The target is a histidine kinase/HSP90-like ATPase domain-containing protein from Azospirillum.

Target sequence: MDDTVTNRLDLVLRNELSELERLAAAVDEFIERYDLPPGLGFKFNLCFDELITNTVSYGYGDSGPHEIRVRLESDAVEMRAEVEDDAAAFDPFDEAPPPDLTSAVEDRRVGGLGVFLVKKTMDRAIYRREGDRNLVLLAKALA

Starting minibinder: DDERLDELARATLRLKRELRRLGPTPEERAEAQALFWRIVQGSDDPDPDFDEIADRVLAIVRRALRER

In silico complex, binder last:
């Protein structure tokens, strides 16, 4: 019976790239604990790597302590994730203007490959700005 | 079936993780990822080996880091 009960794991990460290893381990543990398809792990971890690397590398103007909050959820139909931070407003899914005539030299698109893969691997990838916080929602069907 | 997409995604995640271990700057990692993507997009191989391409990029980065 799915009477509003979902599997859930909440993590609070420091604003540091080393935290990606802890998050990846937590994702793998969550998938194993709830018997989710093993192939979801690399998909969610790829998305987290892109999103959180961007936030840590470019999202803050100071080196003060900042938290990135991650929530994992699953139910009978999908696995979901929410990533929340207080970095500068930045929609990682906003498509850059089409490349100019020199698109073959488009080194600016670190987010180009990453955004492409997030959009192709997730069923839903949604950005919201709520107050002074960024919220990214990800979802992928189990089947 | 998105088997090719999964292979690309796995290779990309591995590339990103290995780049972090090597210690280049965020900008250098971005350049390496862009190089990877450019090689992938420019390939006329209908079945490229994404892990092999990632290994080639990592070798370039390792060499560059040794020389600075």
């Amino acid at each position: 019976m799915d009477d509003t009960v979902t599997n859930r794991l909440d993590l609070v990460l420091r604003n540091e790239l080393s935290e990606l290893e802890r998050l990846a381990a937590a994702v793998d543990e969550f998938i194993e604990r709830y018997d989710l398809p093993p192939g979801l792990g690399f998909k969610f971890n790829l998305c987290f790597d892109e999103l959180i690397t961007n936030t840590v590398s470019y999202g803050y103007g100071d080196s003060g302590p900042h938290e990135i909050r991650v929530r994992l959820e699953s139910d009978a139909v999908e696995m979901r994730a929410e990533v929340e931070d207080d970095a500068a407003a930045f929609d990682p899914f906003d498509e850059a203007p089409p490349p100019d005539l020199t698109s073959a030299v488009e080194d600016r698109r670190v987010g180009g490959l990453g955004v492409f893969l997030v959009k192709k691997t997730m069923d839903r990838a949604i950005y919201r700005r709520e107050g002074d916080r960024n919220l990214v929602l990800l979802a992928k069907a189990l089947a | 079936d998105d088997e090719r997409l999964d292979e690309l995604a796995r290779a990309t995640l591995r590339l990103k993780r290995e780049l972090r271990r090597l210690g280049p700057t965020p900008e250098e990692r971005a350049e390496a990822q862009a190089l990877f993507w450019r090689i992938v997009q420019g390939s006329d191989d209908p079945d490229p080996d994404f892990d092999e391409i990632a290994d080639r990029v990592l070798a370039i980065v390792r060499r560059a880091l040794r020389e600075r």

Every structure and binding effect here was predicted, and none was measured.

The first variant, R17A/E27P, was computed to bind more weakly than the starting design. The binder's R17, on helix 1, had grazed the target's A24, N45 and D49, while its E27, on helix 2, had brushed target Y58. Neither replacement kept a steady contact. Losing a positive charge near D49 or putting proline in a helix could each have hurt.

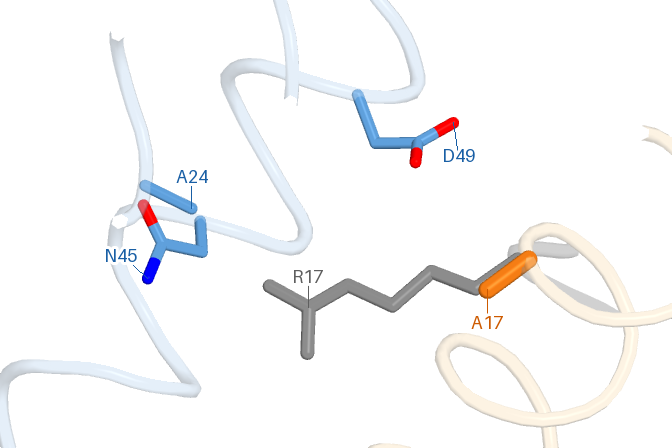
R17A beside target A24, N45 and D49, with the old side chain in gray, the new one in orange and target residues in blue. Each close-up shows one of several predicted models, with close polar atoms joined by dashes; some don't hold up in repeat predictions, and the text doesn't count them.

With D6S, predicted affinity worsened. On binder helix 1, D6 had rested against the target's F42 and formed a salt bridge with its K43. Serine, small and uncharged, only skimmed both, which probably explains the loss.

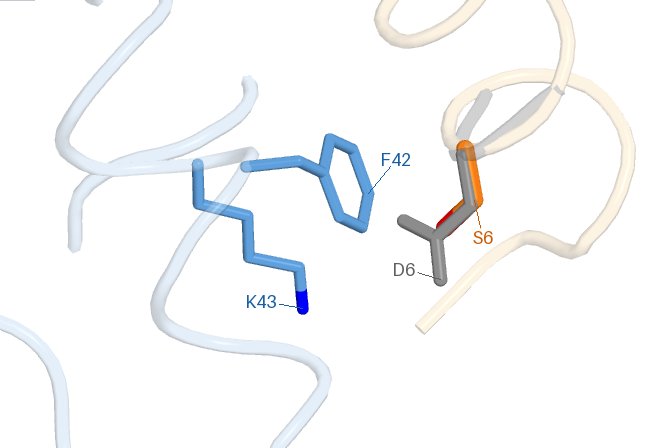
D6S with target F42 and K43.

The modelled affinity of A34R/R38E roughly equalled that of the starting design. Position 34, on binder helix 2, made no lasting contact as either residue, and reversing the charge at 38 removed only a faint touch on target V105. Neither mutation was kept.

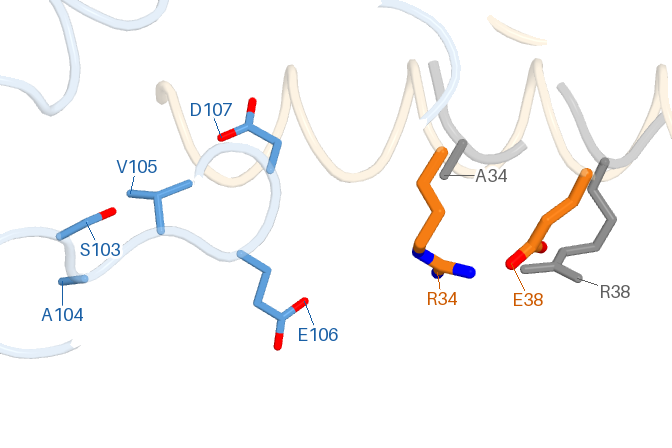
A34R and R38E near target residues S103 to D107.

Next to the starting design, L8A/P26D was predicted to bind worse. On binder helix 1, alanine hardly reached target L117, where leucine had fitted snugly. On helix 2, aspartate replaced proline's packing against target S57 with a hydrogen bond. The lost hydrophobic contact is a plausible cause, though neither mutation was tried alone.

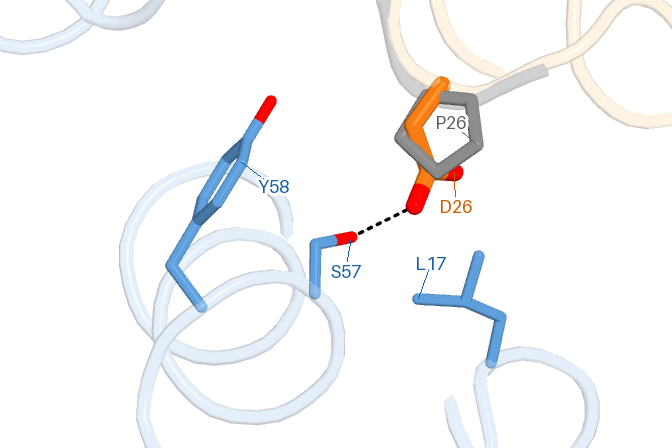
P26D with target L17, S57 and Y58.

For E27L/R38S, both on binder helix 2, computed binding was essentially unaltered. Leucine brushed target Y58 just as glutamate had, and serine gave up a glancing contact with target V105. Both positions looked peripheral, and the starting design stayed.

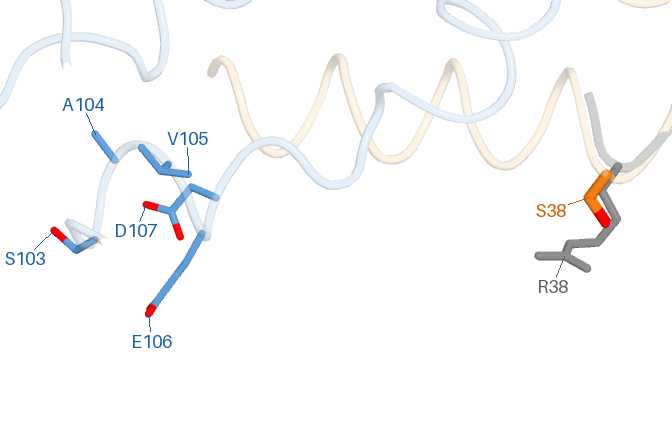
R38S alongside target residues S103 to D107.

L13M/R20Y sharply lowered predicted affinity. On binder helix 1, L13 had nestled among the target's F42, N45, L46 and D49, while R20 had lain against the target's L17 and L20 and paired with its D49. Tyrosine cannot supply that positive charge, but the variant could not be placed reliably on the target, so its new contacts are unknown.

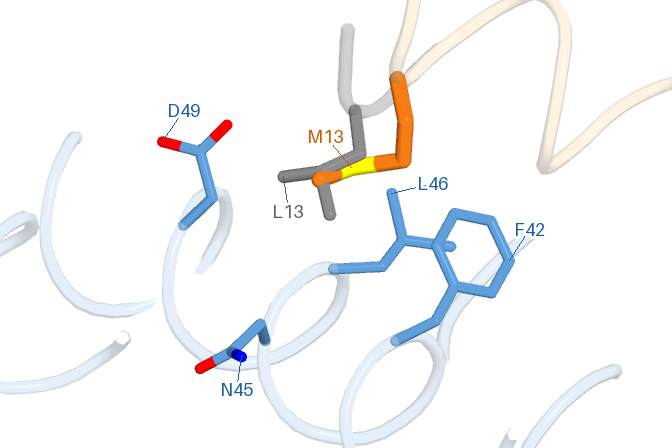
L13M with target F42, N45, L46 and D49.

The expected affinity of D6E/A30M trailed that of the starting design. Glutamate at binder position 6 still met target F42 but lost the salt bridge to K43, suggesting that length matters as well as charge. On helix 2, methionine leaned on target Y58 where alanine had met V110, and that shift may also have contributed.

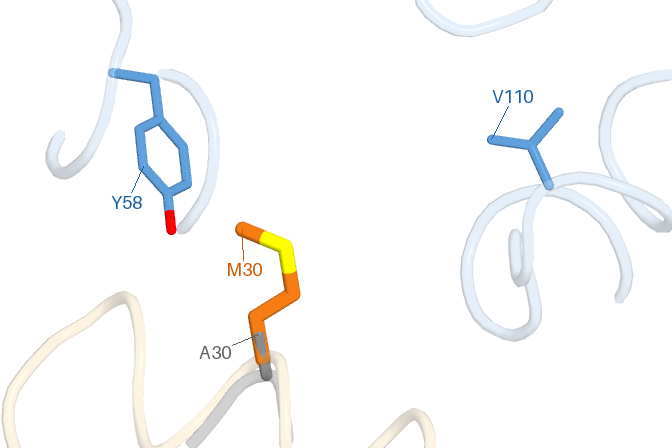
A30M with target Y58 and V110.

Compared with the starting design, E67A was predicted to bind about equally well. This position on binder helix 3 had no persistent contact with the target before or after, and the mutation was set aside.

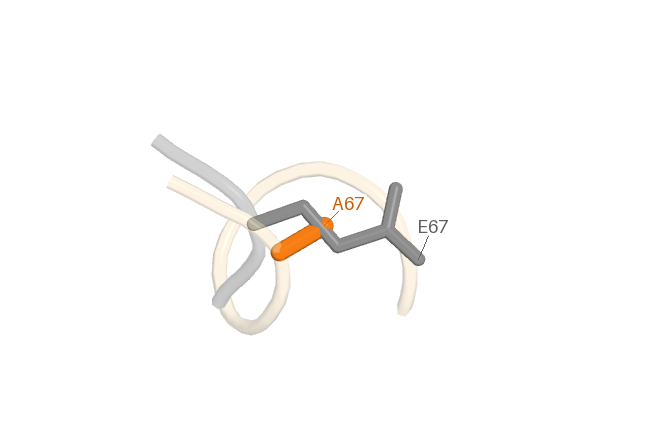
E67A, with no target residue near enough to draw.

R38A left computed binding about the same. Trimming this helix 2 arginine removed only its light touch on target V105, in line with the earlier glutamate and serine replacements. It was not carried forward.

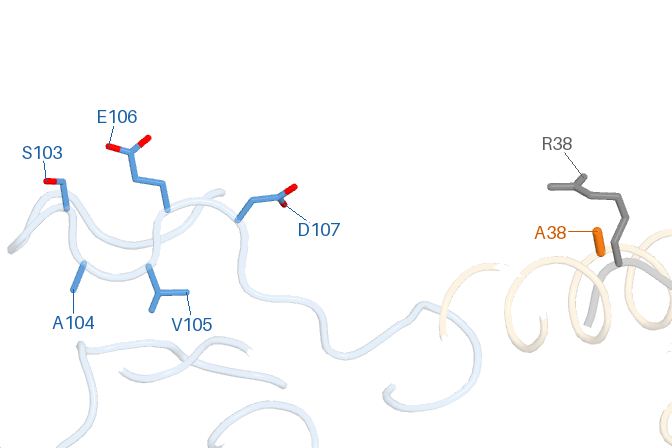
R38A near target residues S103 to D107.

With D6Y/R29I, predicted affinity fell steeply. Tyrosine removed the binder charge that had paired with target K43, while isoleucine replaced a helix 2 arginine that had grazed the target's L17, T53 and S57. No trustworthy model of the complex emerged, so contacts cannot show which mutation mattered more.

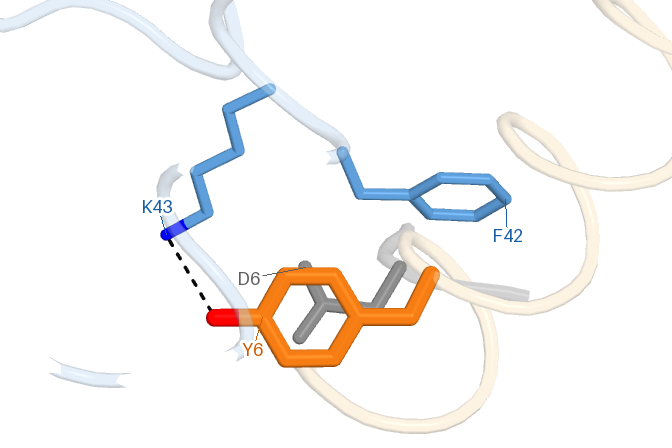
D6Y with target F42 and K43.

The modelled affinity of T12Y/A30D exceeded that of the starting design, making it the best design so far. On binder helix 1, T12 had touched the target's L46, L113 and L117, and tyrosine kept the latter two, offering those leucines a broad aromatic face. On helix 2, D30 retained alanine's contact with target V110 and added a hydrogen bond to Y58. Either mutation could account for the gain.

Elsewhere, the binder's A9, P26 and R29 settled against the target's L117, Y58 and T53, respectively. Binder D6 lost its salt bridge, and L13 its contact with target F42.

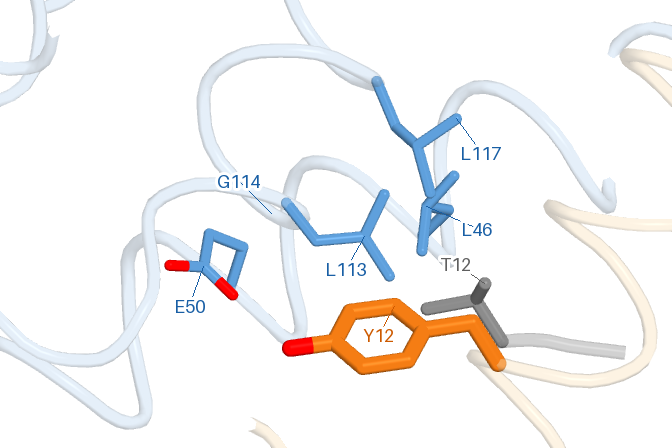
T12Y among target L46, E50, L113, G114 and L117.

Next to this new best design, Y12N was predicted to bind far worse. Asparagine still reached target L113 and L117, but a small polar amide is probably a poor partner for leucines. Neighboring contacts shifted both ways: binder D6, for example, regained its salt bridge but left target F42, while binder R20 slipped off target L20.

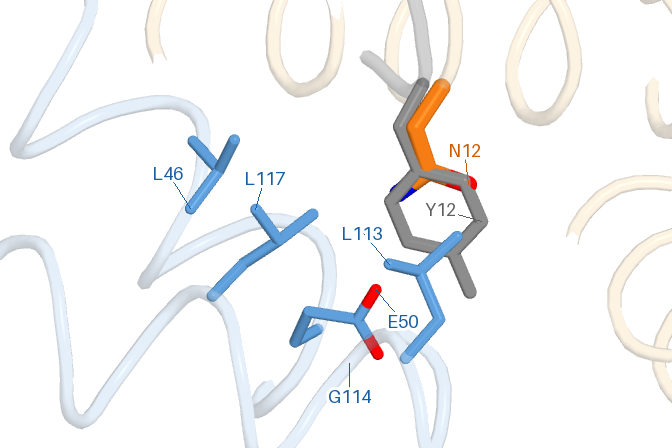
Y12N among target L46, E50, L113, G114 and L117.

R17A, this time alone, gave weaker computed binding. Alanine again lost the binder arginine's light contacts with target A24, N45 and D49. Such marginal contacts hardly explain the result, though longer-range attraction to the acidic D49 might.

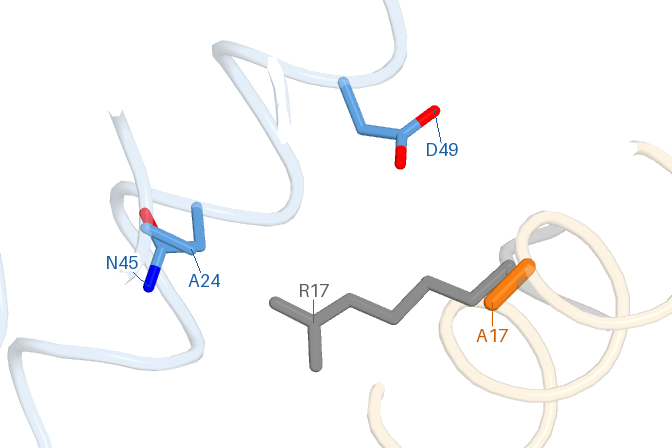
R17A with target A24, N45 and D49.

With K16Q/R20K, both on binder helix 1, predicted affinity declined. K16 had formed salt bridges with target D49 and E50, whereas glutamine offered only a hydrogen bond to E50. Lysine at 20 preserved arginine's contacts and added a hydrogen bond to target T53, so the lost charge at 16 is the likelier cause.

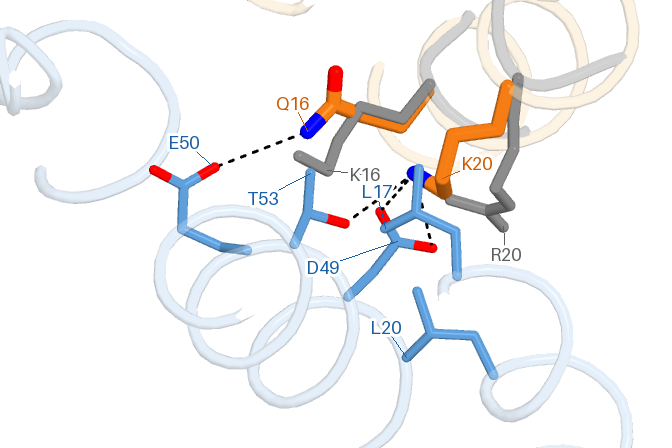
K16Q and R20K with target L17, L20, D49, E50 and T53.

The expected affinity of R10K/Y12S fell short of that of the best design so far. On binder helix 1, lysine lay against target F42 as arginine had, but serine scarcely reached target L113 and L117. Binder A9 also lost L117, although D30 and W37 gained packing against target Y58 and F116. As with Y12N, removing the ring probably hurt.

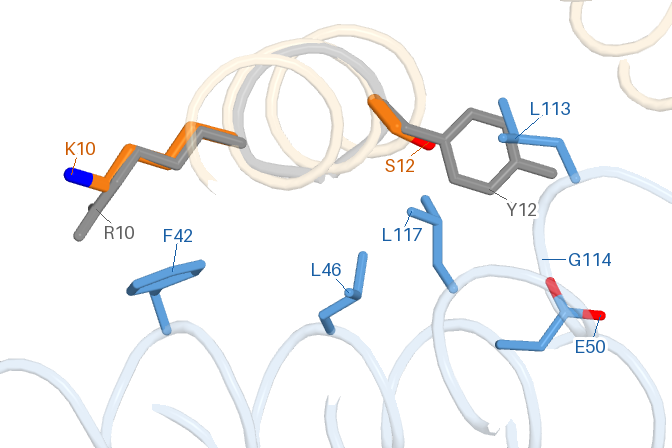
R10K and Y12S with target F42, L46, E50, L113, G114 and L117.

Against the best design so far, A9T was predicted to bind better, and it was kept. On binder helix 1, alanine had touched target F42 and L117, while threonine met F42 and L46. Binder D6 recovered its salt bridge to target K43, Y12 reached target L46, and L13 returned to target F42. The slightly larger, branched side chain may have seated the helix more snugly.

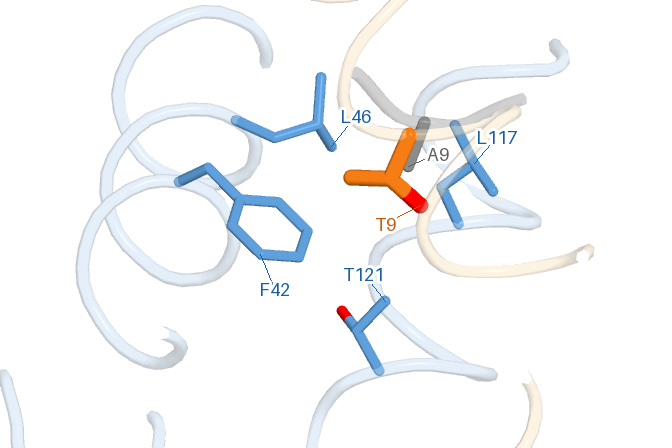
A9T with target F42, L46, L117 and T121.

Built on that design, L5F/R10A was computed to bind much more weakly. On binder helix 1, phenylalanine extended leucine's contact with target K120 to L117 and T121, while alanine at 10 nearly let go of target F42. Uncovering F42 or crowding in a bulky ring could each be responsible.

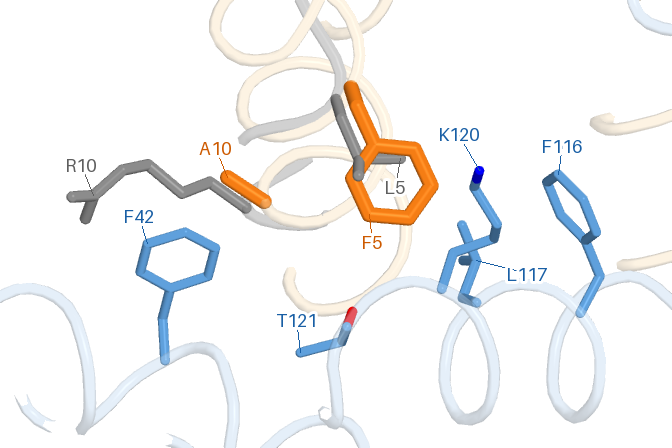
L5F and R10A with target F42, F116, L117, K120 and T121.

With R10L, predicted affinity was roughly maintained. Leucine covered target F42 as the binder's arginine had, suggesting that this position contributes through its hydrocarbon more than its charge. The arginine stayed.

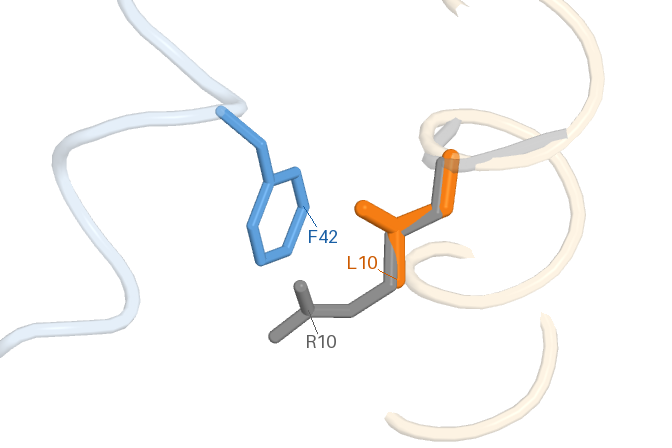
R10L beside target F42.

The modelled affinity of P26T about matched that of the best design so far. On binder helix 2, threonine kept proline's contact with target Y58 but not S57, and binder Y12 lost touch with target L46. These losses seemed to cost little, and proline was retained.

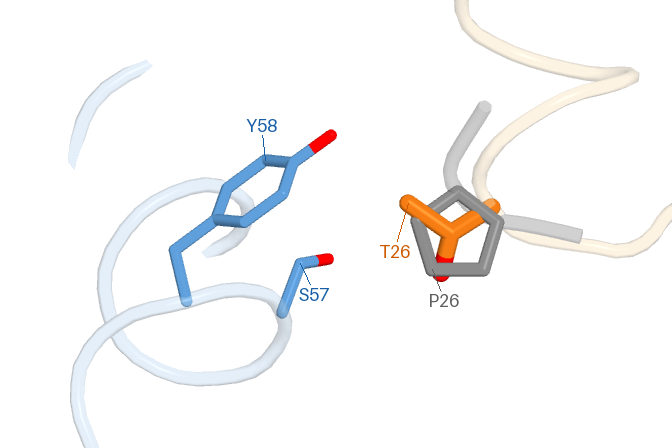
P26T with target S57 and Y58.

The best design overall carried A9T/T12Y/A30D and was predicted to bind far better than the starting design, with a confidently modelled interface.

Final sequence: DDERLDELTRAYLRLKRELRRLGPTPEERDEAQALFWRIVQGSDDPDPDFDEIADRVLAIVRRALRER

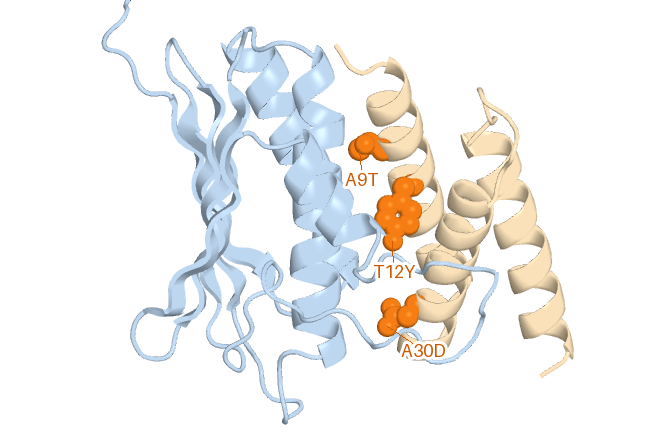
The final complex, with the target in pale blue, the binder in pale orange and the side chains changed by A9T/T12Y/A30D as orange spheres.

For this target, the predictions favor a binder whose helix 1 covers the hydrophobic patch formed by target F42, L46, L113 and L117. That means threonine at binder position 9, tyrosine at 12, leucines retained at 5, 8 and 13, and enough side chain at 10 to reach F42, such as arginine or leucine. Around the patch, they favor complementary charges: a short aspartate at 6 for target K43, and basic residues at 16, 17 and 20 near the target's acidic D49 and E50.

On binder helix 2, the favored design has R29 and D30 hydrogen bonding to target S57 and Y58, and aromatic F36 and W37 against target L113, though none of these was tested alone. Binder positions 34, 38 and 67 appear tolerant, and 26 accepted threonine. The predictions argue against small polar residues at 12, replacing D6 or removing positive charge at 17 and, less certainly because the mutations came in pairs, against neutral residues at 16 or 20 and alanine at 8 or 10.